# Reshaping an antibody interface against a YciI family protein

The starting design is an antibody Fv that sits across two helical stretches of a YciI family protein from Amycolatopsis.

Target: MFIVLIDYTAPVEEVDYLLADHAKWLDRHFGAGEFLAAGRRAPHSGCVIVTRPMPQVKLEAVLAANPIVQRRLAQFRIIEFNATRTAPELRLVNEALVV

Starting design: VH: EVQLQQSGPELVQPGASVKISCKTSGYTFANQYFHWVKQSHGKSLEWIGGIFPGSGDTSYKQSFKDKATLTVDKSSSTAYMELNSLTSEDSAVYYCATDYKNYWGQGTLVTVSA VL: DILLTQSPAILSVSPGERVSFSCRASQSVNKMLHWFQQRINGSPRLLIEYAAVLASGIPSRFSGSGSGTDFTLTINSVESEDIADYYCQQEKSTVLTFGSGTKLEIK

Computed backbone of the complex, before any changes:
Amino acid sequence: MFIVLIDYTAPVEEVDYLLADHAKWLDRHFGAGEFLAAGRRAPHSGCVIVTRPMPQVKLEAVLAANPIVQRRLAQFRIIEFNATRTAPELRLVNEALVV
Amino acid sequence: EVQLQQSGPELVQPGASVKISCKTSGYTFANQYFHWVKQSHGKSLEWIGGIFPGSGDTSYKQSFKDKATLTVDKSSSTAYMELNSLTSEDSAVYYCATDYKNYWGQGTLVTVSA
Amino acid sequence: DILLTQSPAILSVSPGERVSFSCRASQSVNKMLHWFQQRINGSPRLLIEYAAVLASGIPSRFSGSGSGTDFTLTINSVESEDIADYYCQQEKSTVLTFGSGTKLEIK
């Protein structure tokens, strides 16, 4: 699984112009079964995304296409981890249960 | 397994409207992004638009904004596309597709005849 | 809209030959380019996603390469079941577009 940290590098006023496109980007990747959760970082620092397992090169391509990242108004960091302990709602991403 | 079953072929007159259905089974309907694609006979695929039932948000290609209307019915797990003011240029096969594992419906033939 | 130009329009090869399909974008799509196969009377089927990632259930004789504006789909050893039309599609824009397609024929 991955945790993605998107850090805004521009004033919030510039980022706000792209929020509609950003929301469409989120909807597409949630609808593709790639993202599990996304939310705003507090306060005003960016966005956090939790993803399903996938090839990292795929995730990097997905993130590079983010509208805010493409305009160079944000950067991203990727944290990979093995989800060996999960709540029941997240059982399908529990890597200890995949044989 | 997700399956996309589209409504049957339509033979319609110019100026009429048609509503095509795309019913899903398997994976949760609200968590799938649906696309609609046009393919005229012997031509390439043309994206019309998409809808995410979870948010209700839609996207359209500019040339289709006044032609197509995308809706969903969560209770029946069905996506719809309505095409209005039909002309012979709207005669095509129309596909629904999901981003989730990239499933495609079987296509719906729409024939607009004078 | 991002224009995708596929060439050639028709490829004719013998079974077992290596074949490559070209897709060129009017502007950079980074790696947000996908390849689809459509057999006669069939629906499109995803082959390659994000330029080079083999889709689930697709034979390893298919591969993809490229980034930016120039992309290639390759079939290492063509089989008779590969007779189809092949399309590239970009996902960088919120408005998706497809290439004009390349028809693969087997001699």

All structures and binding outcomes here are computed predictions, untested by experiment. Numbering is sequential along each chain; binder residues are marked VH or VL, and unmarked residues belong to the target.

VH covers the helix carrying K24, D27, R28, G31 and A32, with help from VL CDR-L3. VL also lies against K58, A61, V62, A65 and Q70. Each candidate is made from the template, the best design so far, and compared with it.

## Candidate 1

Problem: VH Y33 in CDR-H1 rests against D27, R28 and G31, while VL S93 in CDR-L3 grazes R28. With VH Y33R and VL S93G, would the binder hold the target more firmly?

Solution: No, it is predicted to hold far less firmly, and the template stays. No reliable pose emerges. Arginine may be repelled by R28, and glycine may loosen its loop.

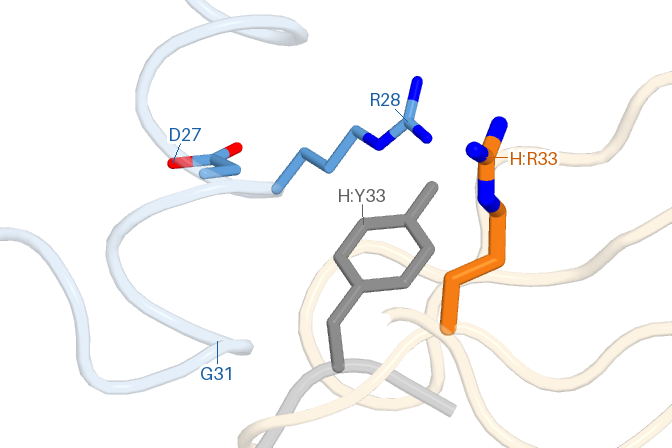
VH Y33R near D27, R28 and G31, with the old side chain gray, the new one orange and target residues blue. Dashes in these pictures mark polar contacts in a single prediction; the discussion ignores those that don't recur across predictions.

## Candidate 2

Problem: VH N31 in CDR-H1 brushes F30 and G31; VL Y50 in CDR-L2 covers K58, A61 and V62. How should VH N31D with VL Y50D rank against the template?

Solution: Far below it in predicted binding, with no dependable placement. A small, charged aspartate is probably a poor substitute for a ring over nonpolar A61 and V62, though neither edit is tested alone.

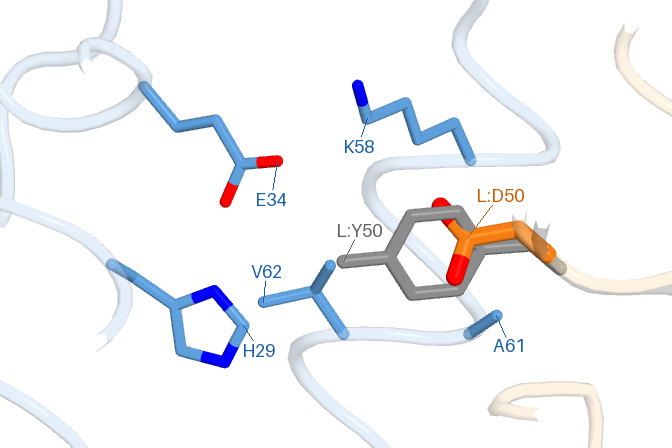
VL Y50D, laid onto the template's pose, with H29, E34, K58, A61 and V62.

## Candidate 3

Problem: VH F52 in CDR-H2 lies against D27 and G31. In CDR-L3, VL E91 skims R28 and H29, and VL K92 leans on Q70. How do VH F52N, VL E91V and VL K92L change binding?

Solution: They leave predicted binding about as it is, and are not kept. VL V91 makes a backbone hydrogen bond to R28, VL L92 makes only glancing contacts, and VL K31 and VL Y50 gain packing. VH N52 disengages, while VH Y33 and VH S55 lose their hold on D27. Gains on VL may offset losses on VH.

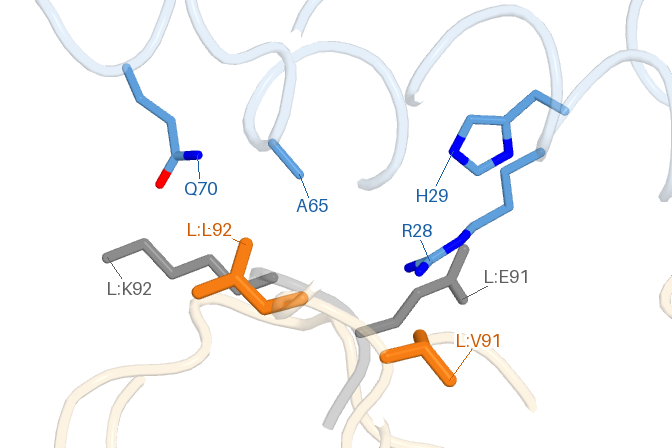
VL K92L and VL E91V with R28, H29, A65 and Q70.

## Candidate 4

Problem: VH T58 in CDR-H2 has a backbone hydrogen bond to K24, and VL K92 touches Q70. If the binder carried VH T58A and VL K92R, would binding strengthen?

Solution: No, modelled binding stays about the same, and the template stands. VH A58 keeps the backbone bond, which apparently needs no threonine. VL R92 adds hydrogen bonds to Q70, perhaps worth little because they compete with water.

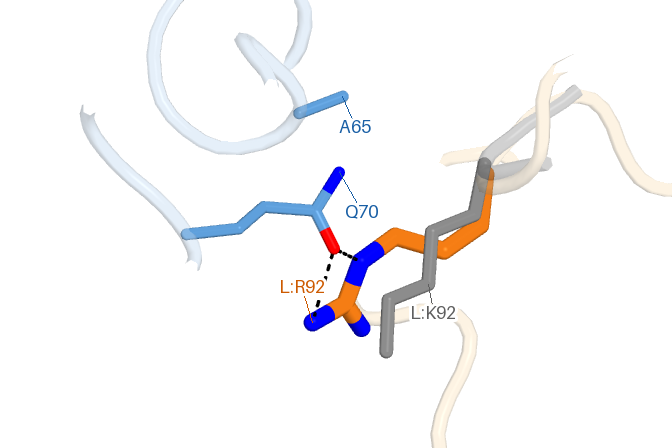
VL K92R with A65 and Q70.

## Candidate 5

Problem: VH N31 lightly touches F30 and G31, VL E91 grazes R28 and H29, and VL K92 rests on Q70. Suppose VH N31E, VL E91V and VL K92L are introduced. What happens to binding?

Solution: It is predicted to improve, and this candidate becomes the template. VL L92 settles against A65, and VH Y33 gains a hydrogen bond to R28. VH E31 remains peripheral, and VL V91 has no lasting contact. Leucine plausibly suits the methyl group of A65. However, candidate 3 has both VL edits without improving, so keeping VH F52 or adding VH E31 probably matters too.

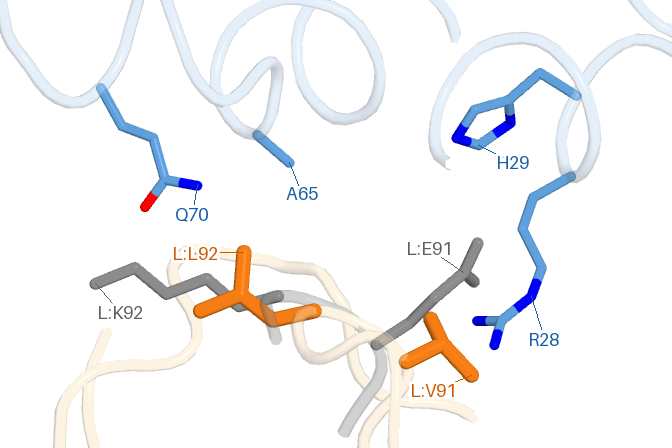
VL K92L and VL E91V beside R28, H29, A65 and Q70.

## Candidate 6

Problem: Framework residue VL E49 forms a salt bridge with K58. VL Y50 covers K58, A61 and V62 and now hydrogen-bonds to E34. Would VL E49P with VL Y50R give a firmer hold?

Solution: No, the predicted hold is far weaker, and no convincing pose is found. Removing an acid and adding a positive charge beside K58 likely turns attraction into repulsion. Proline may also distort the backbone.

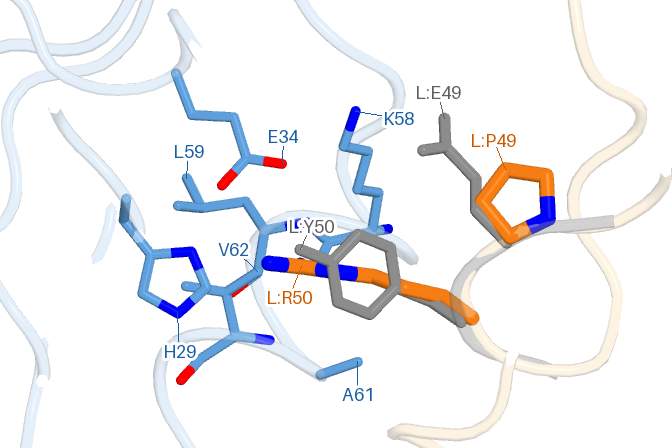
VL Y50R and VL E49P, laid onto the template's pose, with H29, E34, K58, L59, A61 and V62.

## Candidate 7

Problem: In CDR-H2, VH G54 has no regular target contact and VH S55 hydrogen-bonds to D27. VH D99 in CDR-H3 meets A32. Where does a candidate with VH G54Y, VH S55N and VH D99E rank?

Solution: Below the template in computed binding. VH N55 and VH E99 keep the old contacts, and VH Y54 adds none. Although VH F52 reaches F30, both VH Y33 and VL T94 lose hydrogen bonds to R28. The larger side chains may nudge the binder out of register.

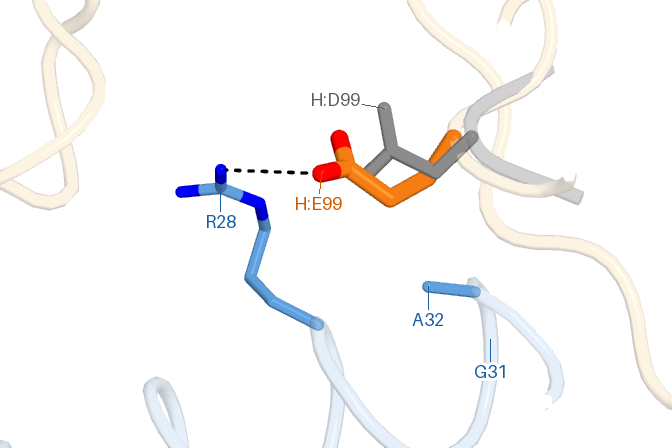
VH D99E with R28, G31 and A32.

## Candidate 8

Problem: VH F52 presses on D27 and G31, and VL E49 pairs with K58. What do VH F52L and VL E49D do to binding?

Solution: They sharply erode predicted binding, leaving no trustworthy pose. Both edits look conservative, but aspartate may fall short of K58, and leucine lacks a flat face to lay over G31.

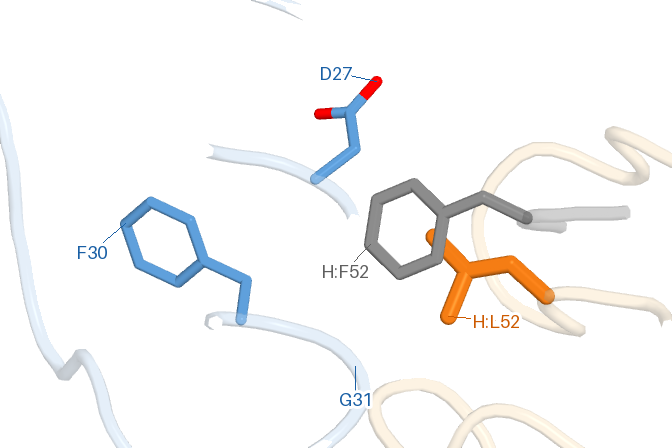
VH F52L with D27, F30 and G31.

## Candidate 9

Problem: VH E31 brushes F30 and G31, and VH D99 contacts A32. VL T94 in CDR-L3 touches K24 and has a backbone hydrogen bond to R28. Would VH E31N, VH D99E and VL T94D strengthen binding?

Solution: No, it is expected to weaken instead. VL D94 gains a salt bridge with K24 but drops the bond to R28, while VH E99 reaches R28 and VH N31 stays marginal. Hydrogen bonds from VH Y33 to R28 and VH S55 to D27 disappear. VH D99E, shared with candidate 7, may crowd this area.

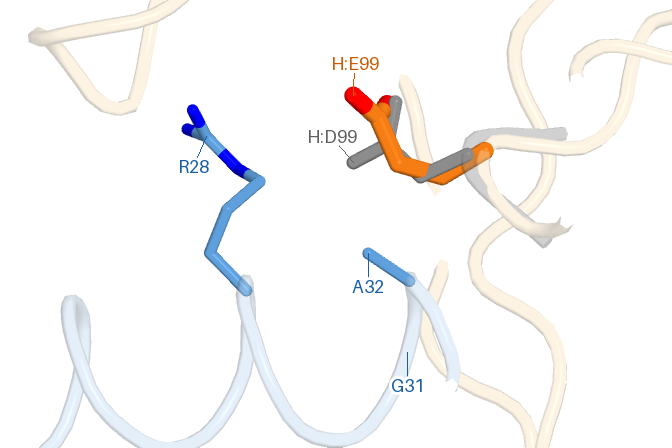
VH D99E beside R28, G31 and A32.

## Candidate 10

Problem: VH Y33 lies on D27, R28 and G31, hydrogen-bonding to R28 and the G31 backbone. VH Y27 in CDR-H1 has no stable contact, and VL M32 in CDR-L1 rests on A65. What happens with VH Y27F, VH Y33F and VL M32I?

Solution: Predicted binding weakens greatly, and the binder cannot be placed reliably. Losing the VH Y33 hydroxyl may cost the bond to R28, and branched isoleucine may fit less well than flexible methionine.

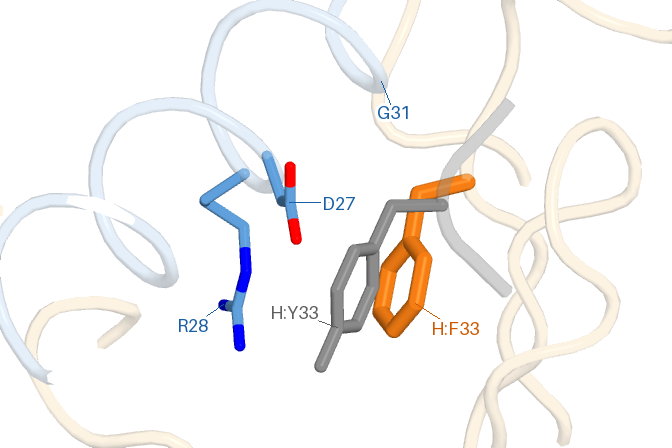
VH Y33F with D27, R28 and G31.

## Candidate 11

Problem: VH Y33 engages D27, R28 and G31, VH S55 bonds to D27, and VL A52 in CDR-L2 has no consistent contact. Would VH Y33F, VH S55N and VL A52S tighten the hold?

Solution: No, the modelled hold is looser. VH F33 keeps only its G31 contacts, and VH D57 loses its salt bridge with K24. VH N55 still bonds to D27, and VL S52 adds no contact. Together with candidate 10, this suggests that the tyrosine hydroxyl helps seat the ring.

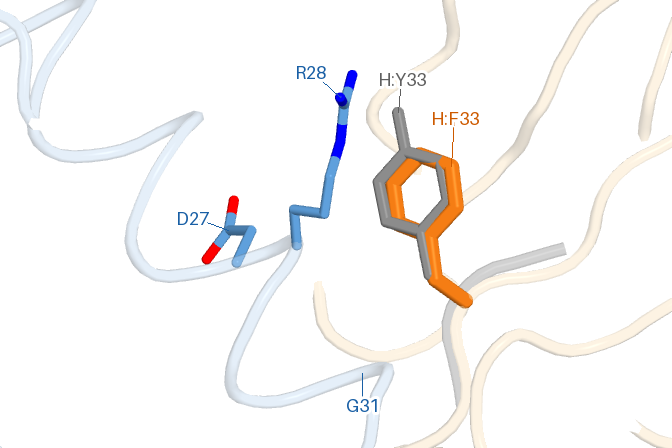
VH Y33F beside D27, R28 and G31.

## Candidate 12

Problem: VH G54 lacks a regular partner. VH Y100 in CDR-H3 lies against A32 and G33 and shares a backbone hydrogen bond with G31. How should VH G54Y with VH Y100H rank?

Solution: Level with the template in predicted binding, so neither edit is kept. VH H100 loses the backbone bond but retains the packing, and VH Y54 remains unengaged. A smaller ring seems sufficient over A32 and G33.

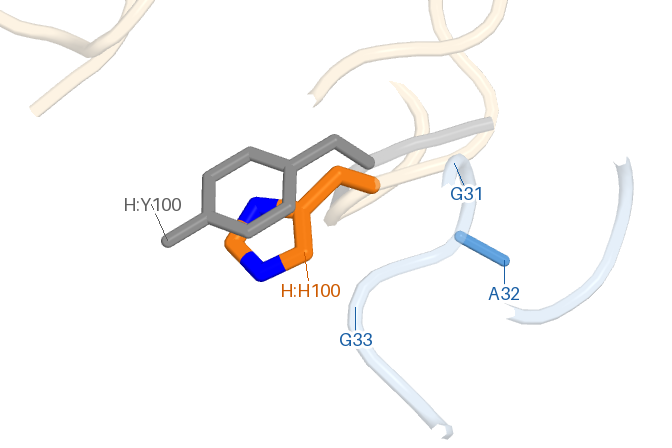
VH Y100H with G31, A32 and G33.

## Candidate 13

Problem: VL N30 in CDR-L1 only skims A64, A65 and Q70, and VH G54 has no lasting contact. How do VH G54Y and VL N30L change binding?

Solution: They boost predicted binding, and both enter the template. VL L30 nestles against A65 and Q70, and VL V53 meets K58. VH Y54 still has no steady partner, and candidates 7 and 12 carry it without improving. Added nonpolar contact from leucine is therefore the likelier cause, though it is not isolated.

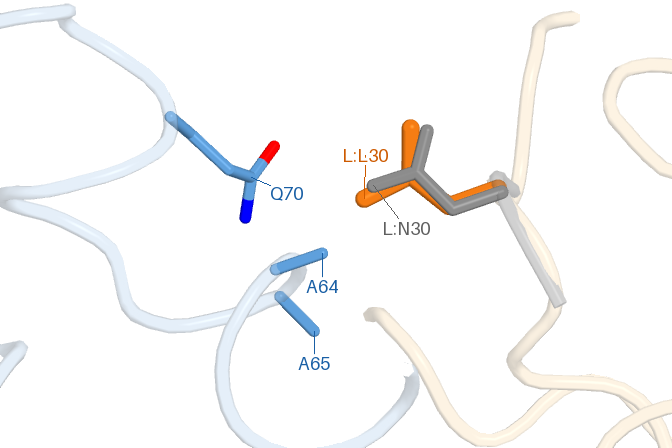
VL N30L with A64, A65 and Q70.

## Candidate 14

Problem: VH F52 now covers D27, F30 and G31. VH D57 in CDR-H2 pairs with K24 but sits near the like charge of D27. With VH F52V and VH D57A, would binding get stronger?

Solution: No, it is predicted to weaken greatly. VH V52 scarcely reaches D27, VH A57 disengages, and VH Y54 replaces VH S55 in bonding to D27. Losing the ring and the salt bridge probably outweighs any relief of repulsion.

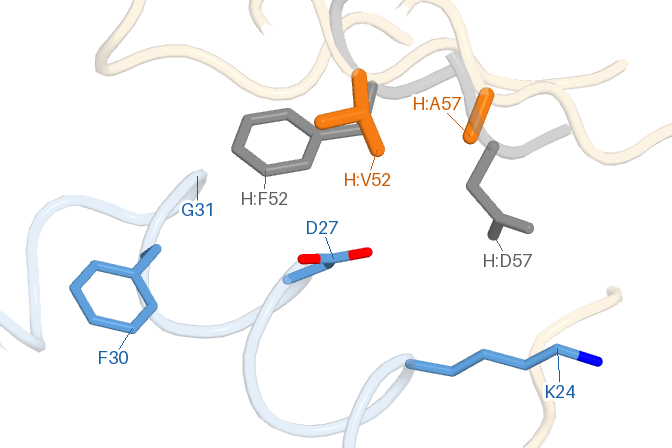
VH F52V and VH D57A with K24, D27, F30 and G31.

## Candidate 15

Problem: VH Y33 spans D27, R28 and G31, VH S55 bonds to D27, and VL M32 touches A65. Suppose VH Y33S, VH S55N and VL M32E are introduced. What follows for binding?

Solution: Computed binding weakens. VH S33 holds only G31, while VH N55 and VL E32 keep their partners. The VH D57 salt bridge with K24 and the VL Y50 bond to E34 vanish. Serine is probably too small to replace the ring, and glutamate may be ill suited to nonpolar A65.

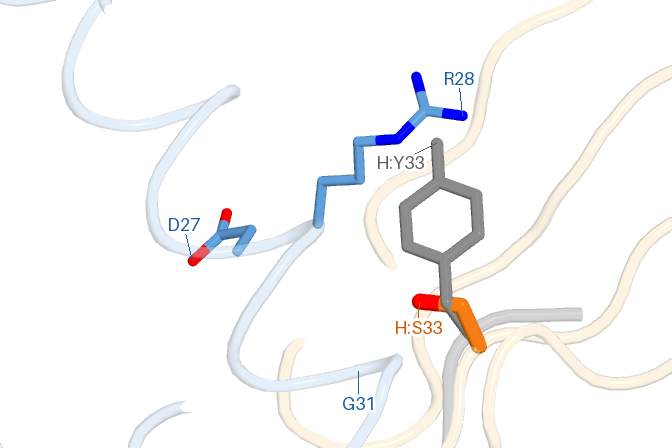
VH Y33S with D27, R28 and G31.

## Candidate 16

Problem: VL L30 contacts A65 and Q70, and VL M32 also rests on A65. Would VL L30V with VL M32W hold the target more firmly?

Solution: No, the prediction is a far weaker hold, with no credible pose. Valine may lack leucine's reach, and tryptophan may be too bulky against this helix.

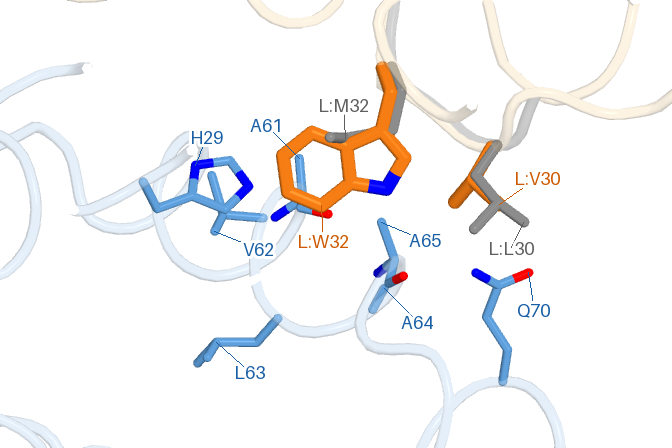
VL M32W and VL L30V, laid onto the template's pose, with H29, A61, V62, L63, A64, A65 and Q70.

## The resulting design

Candidate 13 is the best overall, carrying VH N31E, VH G54Y, VL N30L, VL E91V and VL K92L. Its predicted binding is far better than the starting design's, although confidence in the modelled interface is only moderate.

Final design: VH: EVQLQQSGPELVQPGASVKISCKTSGYTFAEQYFHWVKQSHGKSLEWIGGIFPYSGDTSYKQSFKDKATLTVDKSSSTAYMELNSLTSEDSAVYYCATDYKNYWGQGTLVTVSA VL: DILLTQSPAILSVSPGERVSFSCRASQSVLKMLHWFQQRINGSPRLLIEYAAVLASGIPSRFSGSGSGTDFTLTINSVESEDIADYYCQQVLSTVLTFGSGTKLEIK

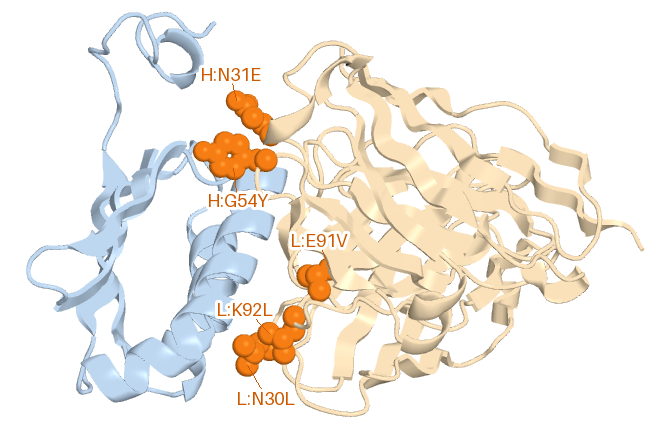
The whole final complex, with the target pale blue, the binder pale orange and side chains that differ from the start as orange spheres.

## What this target wants

Because the edits come in groups, preferences at single positions are inferences. Along D27 to G33, the predictions favor rings: tyrosine at VH 33, phenylalanine at VH 52, and tyrosine or histidine at VH 100. They also favor short polar neighbours, with VH S55 bonding to D27 and VH D99 beside A32.

Each of the two contacted target lysines is best served by an acid, VH D57 for K24 and VL E49 for K58. Over A61 and V62 the predictions favor VL Y50, and around A65 they favor medium-sized nonpolar side chains: leucines at VL 30 and VL 92, with methionine at VL 32.

The predictions argue against replacing VH Y33 or VL Y50, shortening or removing the salt-bridging acids, enlarging VH S55 or VH D99, and putting branched, charged or bulky residues at VL 32. An added hydrogen bond or salt bridge does not ensure better predicted binding, especially when existing bonds to D27 and R28 are lost in exchange.